The starting design is a 63-residue helical minibinder that lays its first two helices against a putative pre-16S rRNA nuclease from Opitutus terrae.

The target sequence: MRCLGIDYGTRRIGLAYGDELGVATPLPALVEADPAKRWQSLLATARQRRVTDLVVGHPLNMDDTAGPKAKEAEAVAARLRTELAGVDVHLVDERLTSYEAEATISKTQRRAVRASGVIDSRAATLILQDFLDQRFPPPLPHPAE

The starting binder: PPNLSPEEEDAYERMEVAADMTAERIARKGVTLEAVAEVYKKDYPELSDEQRKKILEEKLAQL

The two are predicted to dock like this:
């Protein structure tokens, strides 16, 4: 299994990679203002890595309705399914993981200008990690045993 | 780390940020350091096996 996590945006696409080890790792985000070039770069990445699964963030409203961003994610997932044969495409709820991404890496981000593409993939990494944890759950802690 | 080429220095900084972002999950999964280093090897081929292992060890120790 070779998974690519995707945080689709208007100027950048956050990317993360994971396999059956179950640990999501950030990749440099795709930064491209031209939507057609941005799309082709995403497809090229998925093909180069021979991904089996694509995990797309699904930013539903807190009342479970689909706002404009959630509908865009649904359209991205549908388009990926038609353009990448043999690849499973998953929509994953990102409402809490997007909040965590904003909160958790301020110190490292401020120091690491050269790593800006990796920092921009923080949300994609959390989205993919949530998906991988469902498939490859971490062991439960057993301190009393 | 001393004596890094510009390409190695760039990769070292990128991997430090990536490892920092993932260290808690690595620890929770109970995976071996060697298995995780192999995942990182694909994206940081500029670094040696020793360098990738050292970065991961340092970030796990900071938890």
């Amino acid at each position: 299994m070779r998974c690519l996590g995707i945080d689709y945006g208007t100027r950048r696409i956050g990317l993360a990679y994971g396999d059956e080890l179950g640990v999501a790792t950030p990749l440099p985000a795709l930064v491209e203002a031209d939507p057609a070039k941005r799309w082709q770069s995403l497809l090229a990445t998925a093909r180069q890595r021979r991904v089996t699964d694509l995990v797309v963030g699904h930013p539903l409203n807190m009342d479970d309705t689909a706002g404009p961003k959630a509908k865009e994610a649904e359209a991205v997932a549908a388009r990926l399914r038609t353009e990448l044969a043999g690849v499973d495409v998953h929509l994953v709820d990102e409402r809490l993981t997007s909040y965590e991404a904003e909160a958790t890496i301020s110190k490292t981000q401020r120091r690491a200008v050269r790593a800006s593409g990796v920092i921009d993939s923080r949300a994609a990494t959390l989205i993919l990690q949530d998906f991988l944890d469902q498939r490859f759950p971490p062991p439960l802690p057993h301190p009393a045993e | 780390p001393p004596n890094l080429s510009p390409e190695e220095e760039d990769a070292y900084e990128r991997m430090e940020v990536a490892a920092d972002m993932t260290a808690e999950r690595i620890a929770r999964k109970g995976v071996t350091l060697e298995a995780v280093a192999e995942v990182y090897k694909k994206d940081y081929p500029e670094l040696s096996d020793e360098q990738r292992k050292k970065i991961l060890e340092e970030k796990l120790a900071q938890l």

Helix 1 stretches from the target's Arg114, across its Pro26, to its Asp133. Helix 2 rests on the target loop carrying Leu21 and Thr25 and forms a salt bridge to target Arg49. All structures and binding effects here are computed, and only experiments could confirm them.

## Trial 1: Lys42

What happens with glutamate in place of Lys42, on helix 2? Predicted binding is unchanged. A hydrogen bond to target Tyr17 gives way to a salt bridge with target Arg2, while binder Val39 loses contact with target Leu21. Gain and loss may cancel, and the starting design remains the parent, the one each trial builds on.

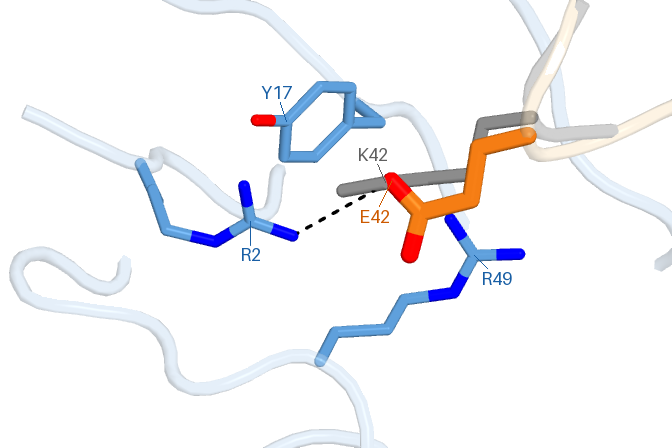
Glutamate (orange) in place of Lys42 (gray), with target Arg2, Tyr17 and Arg49 (blue). The close-ups each come from a single predicted structure, whose polar contacts are dashed; some don't hold up in repeat predictions, and the text doesn't count them.

## Trial 2: Arg28

How does tyrosine in place of Arg28, on helix 1, fare? It ranks level with the parent. The ring settles against target Pro138, which arginine only grazes, but binder Val39 again leaves target Leu21. The swap is dropped.

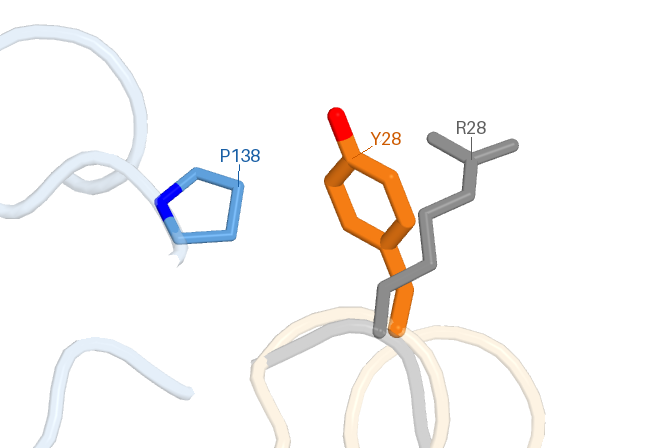
Tyrosine in place of Arg28, with target Pro138.

## Trial 3: Glu13 and Asp43

What about tyrosine in place of Glu13, together with asparagine in place of Asp43? Predicted binding is reduced. On helix 1, Tyr13 lies against target Ala112, giving up the salt bridge to target Arg114. On helix 2, Asn43 hydrogen-bonds to target Thr25 and Arg49, whereas aspartate pairs with that arginine's charge and touches target Leu27. Losing charge pairing is a plausible cost, though neither swap is tested alone.

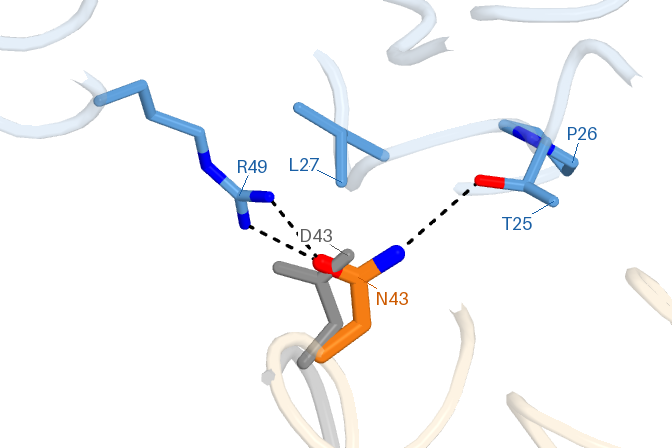
Asparagine in place of Asp43, with target Thr25, Leu27 and Arg49.

## Trial 4: Arg25

Where does asparagine in place of Arg25, on helix 1, leave the design? It ranks higher and becomes the parent. Asparagine still meets target Gln129, and binder Arg28 takes over the salt bridge to target Asp133. Thinning a crowded row of positive charges may explain the gain, which comes even though binder Lys29 loses a hydrogen bond to target Gly22 and binder Val39 leaves target Leu21.

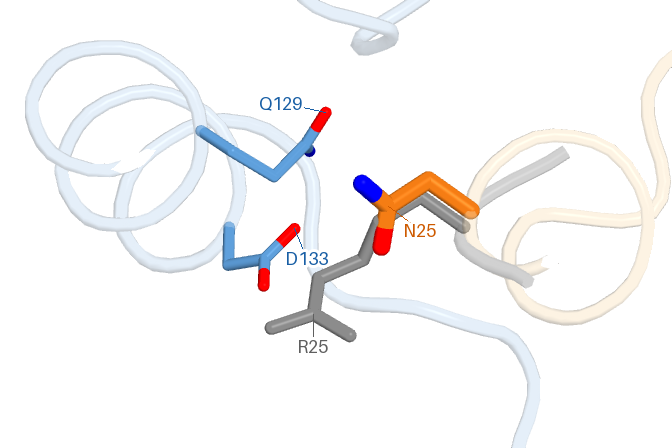
Asparagine in place of Arg25, with target Gln129 and Asp133.

## Trial 5: Gln62

Does glutamate in place of Gln62, on helix 3, matter? The swap is computed to be neutral. Neither side chain holds a lasting contact with the target. Elsewhere, binder Val17 and Asp20 reach target Gln109, and Asp20 also reaches target Ser106, without evident benefit.

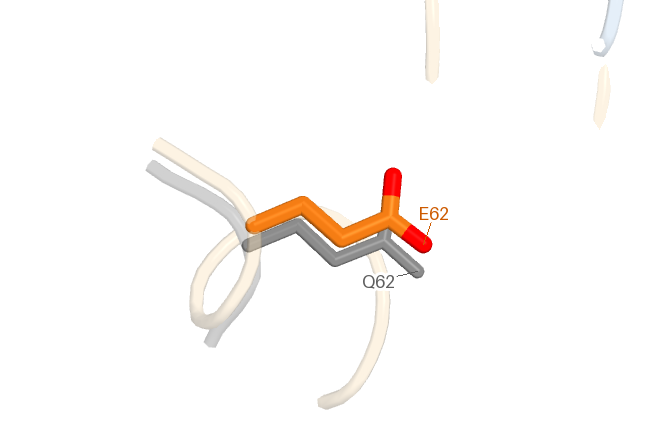
Glutamate in place of Gln62, with no target residue near enough to draw.

## Trial 6: Lys42

With Asn25 present, what does glutamate in place of Lys42 do? The ranking holds steady, so the parent stays. Here lysine has no stable partner, while glutamate pairs with target Arg2. Binder Val17 and Val39 also meet target Ile119 and Tyr17, respectively. The contacts do not explain why these additions bring no gain.

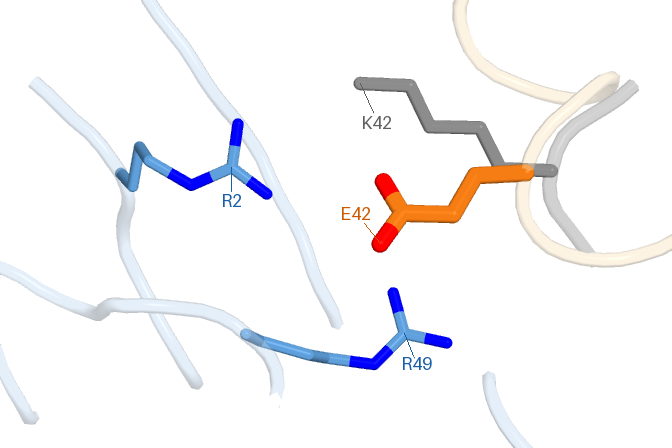
Glutamate in place of Lys42, with target Arg2 and Arg49.

## Trial 7: Arg14 and Asn25

How does helix 1 take tyrosine in place of Arg14 and histidine in place of Asn25? The pair is inferior by the score. Arginine rests against target Val118, whereas tyrosine merely brushes target Ala115. Histidine keeps the contact with target Gln129. Lost packing at position 14 could be responsible, but histidine may contribute too.

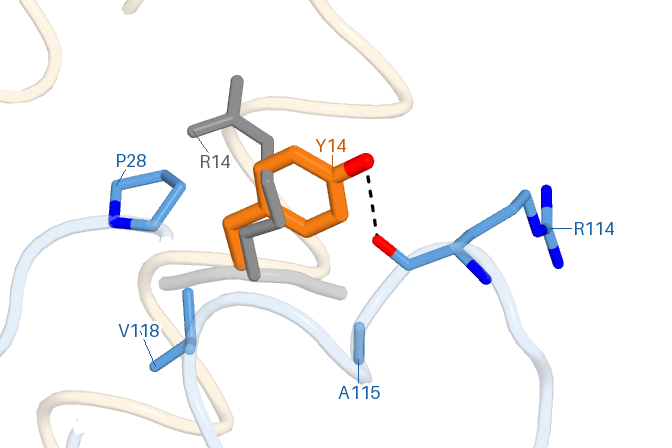
Tyrosine in place of Arg14, with target Arg114, Ala115 and Val118.

## Trial 8: Lys29 and Val36

What follows from threonine in place of Lys29 and tyrosine in place of Val36? Together they are expected to reduce affinity. From the end of helix 1, lysine reaches the target's Asp133, the backbone of its Phe136, and its Gly22, Val23 and Pro138. Short, uncharged threonine retains only Val23. On helix 2, Tyr36 covers target Leu21 and Val23 more fully than valine, but binder Ala35 loses that leucine. The lysine's missing network seems the likelier cause.

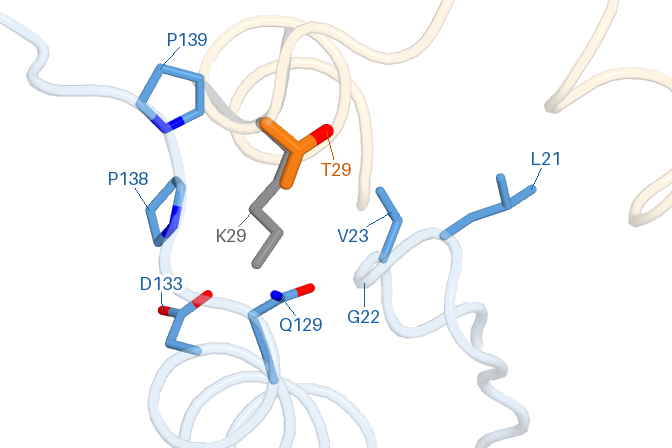
Threonine in place of Lys29, with target Gly22, Val23, Asp133 and Pro138.

## Trial 9: Ala18

What is the effect of lysine in place of Ala18, midway along helix 1? Predicted binding is sharply reduced. Like alanine, lysine sits on target Pro26, and it even adds a hydrogen bond to that residue's backbone. Fitting a long, charged side chain into a snug spot probably costs more than the bond returns.

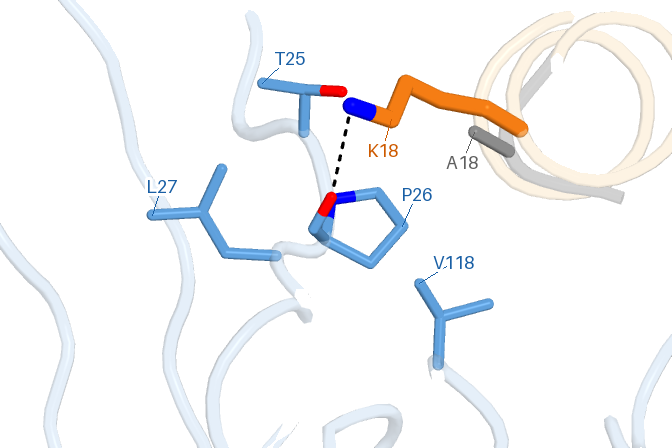
Lysine in place of Ala18, with target Thr25, Pro26, Leu27 and Val118.

## Trial 10: Ala18

And leucine in place of Ala18? This ranks far lower than the parent. Leucine touches target Pro26 and Val118, while binder Met21 shifts from that valine to target Thr125 and Leu126. A new salt bridge from binder Asp20 to target Arg122 does not rescue it. Since both a charged and a nonpolar replacement fare badly, size is the likely problem.

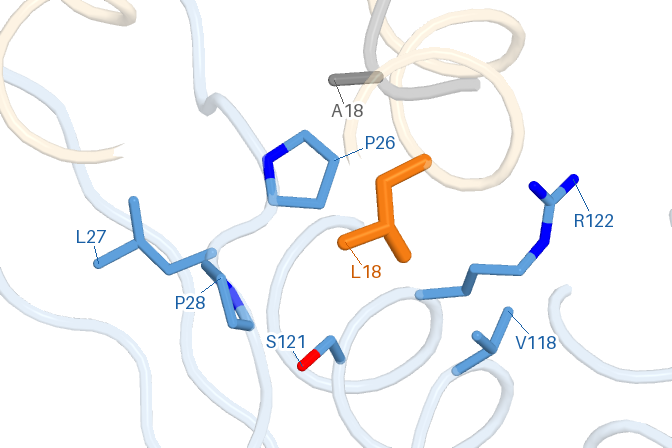
Leucine in place of Ala18, with target Pro26, Val118 and Arg122.

## Trial 11: Tyr40 and Lys42

How does helix 2 respond to phenylalanine in place of Tyr40 and glutamate in place of Lys42? Predicted binding is improved, and both swaps enter the parent. The ring stays against target Thr25, and Glu42 pairs with target Arg2 where lysine has no regular partner. Binder Lys29 regains its hydrogen bond to target Gly22, and binder Val39 meets target Tyr17.

Glu42 alone is neutral on the same parent, which points to phenylalanine or to the combination. Removing the hydroxyl may spare the cost of partly burying a polar group.

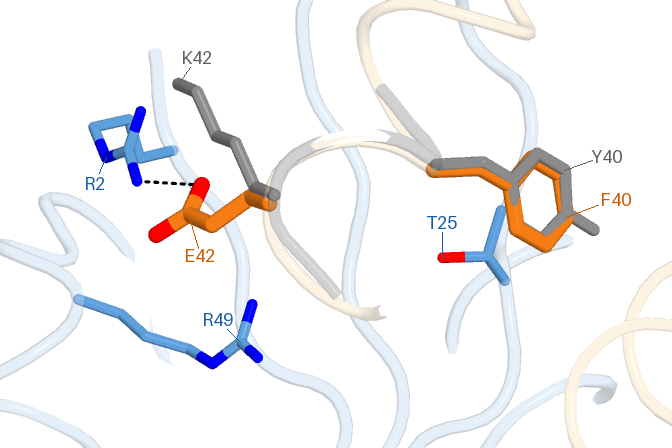
Phenylalanine in place of Tyr40 and glutamate in place of Lys42, with target Arg2, Thr25 and Arg49.

## Trial 12: Asp20

Does glutamate in place of Asp20, on helix 1, change anything? Expected affinity stays about the same. The acid is longer but, like aspartate, finds no lasting partner on the target, and the parent stands.

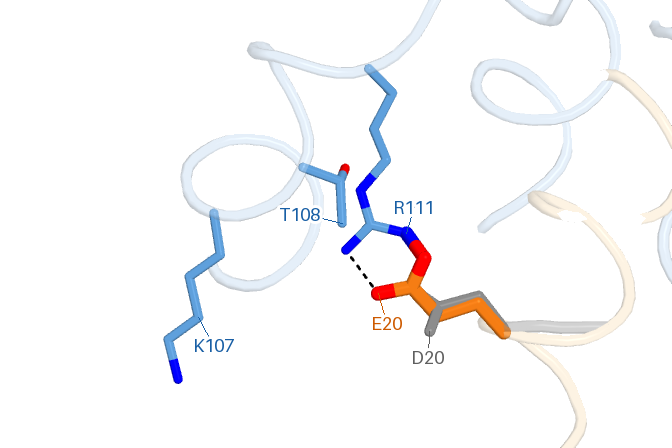
Glutamate in place of Asp20, with target Lys107, Thr108 and Arg111.

## Trial 13: Asp20 and Lys53

What if glutamate in place of Asp20 comes with leucine in place of Lys53, on helix 3? The design is comparable to the parent by the score. Neither position engages the target steadily, before or after, and binder Val31 slips off target Val23 at no apparent cost. Neither swap is kept.

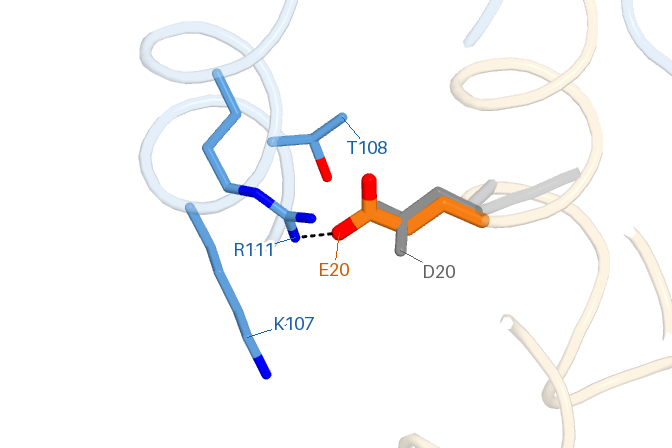
Glutamate in place of Asp20, with target Lys107, Thr108 and Arg111.

## Trial 14: Lys59

What does glutamine in place of Lys59 bring? No real change is computed. This helix 3 position has no persistent target contact with either side chain, so its charge probably matters little. Lysine stays.

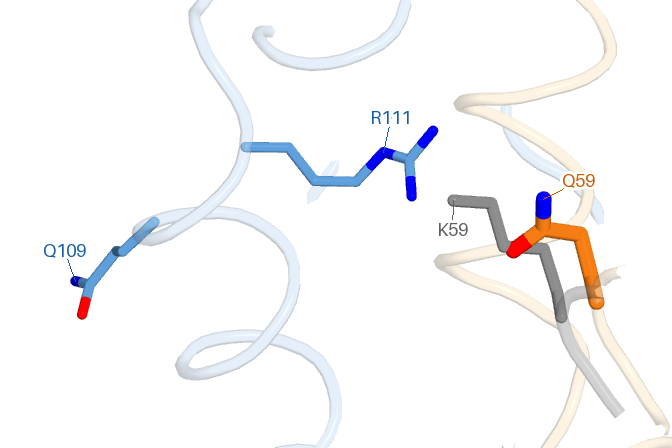
Glutamine in place of Lys59, with target Gln109 and Arg111.

## Trial 15: Gln62

How does glutamate in place of Gln62 fare on the present parent? Predicted binding is again unchanged. The position remains outside the interface. Binder Glu9 and Glu13 pick up target Arg114, and binder Arg14 meets target Ala115, but the swap is not carried forward.

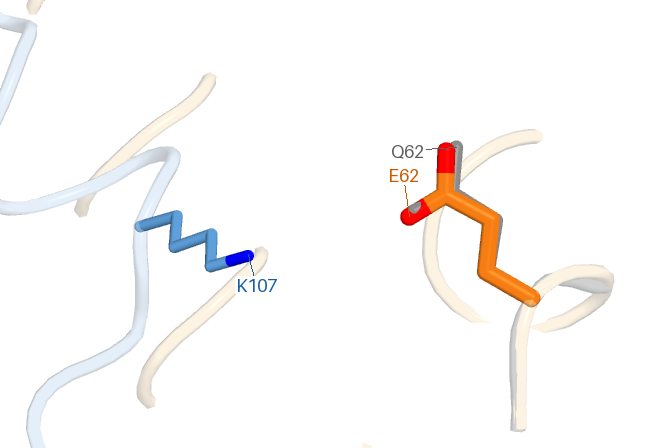
Glutamate in place of Gln62, with target Lys107.

## Trial 16: Ile26 and Lys59

What comes of tyrosine in place of Ile26, with arginine in place of Lys59? The combination is computed to be unfavorable. On helix 1, tyrosine presses on target Val23, which isoleucine only skims, and binder Val31 loses its own contact there. Position 59 stays unengaged, so crowding by the ring is the more plausible cause, though the swaps are not separated.

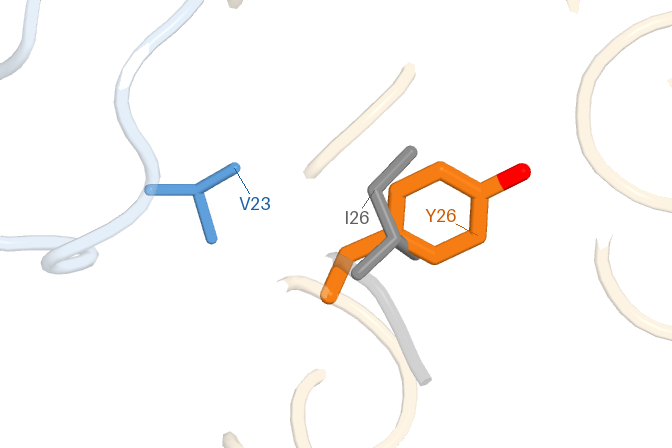
Tyrosine in place of Ile26, with target Val23.

## The resulting design

The best design comes from trial 11 and ranks far higher than the start, with a confidently predicted interface. It carries asparagine in place of Arg25, phenylalanine in place of Tyr40 and glutamate in place of Lys42.

Its sequence: PPNLSPEEEDAYERMEVAADMTAENIARKGVTLEAVAEVFKEDYPELSDEQRKKILEEKLAQL

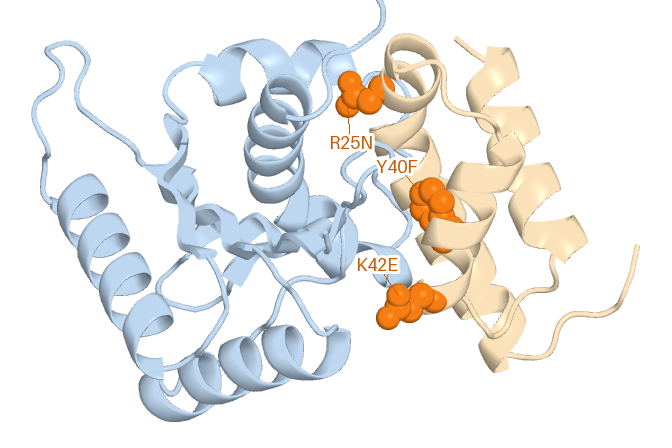
The final complex, with the target pale blue, the binder pale orange and the side chains that differ from the start as orange spheres.

What, then, does this target want? On helix 1, the predictions favor a small alanine at position 18 against target Pro26, with nonpolar Val17 and Met21 covering target Ile119 and Val118. They favor a short, neutral Asn25 beside target Gln129, and long, positive side chains at 28 and 29 for target Asp133, with Lys29 also bonding to the target's backbone.

Further along, compact Val31 and Ala35 cover target Leu21, and Val39 meets target Tyr17. The preferred helix 2 combines phenylalanine at 40 against target Thr25 with acids at 42 and 43 facing target Arg2 and Arg49. Swaps on helix 3 offer no computed gain.

Above all, the predictions argue against enlarging Ala18. With less certainty, because the swaps come in pairs, they discourage shortening Lys29, neutralizing Glu13 and Asp43, and placing bulky rings at binder positions 14, 25, 26 or 36.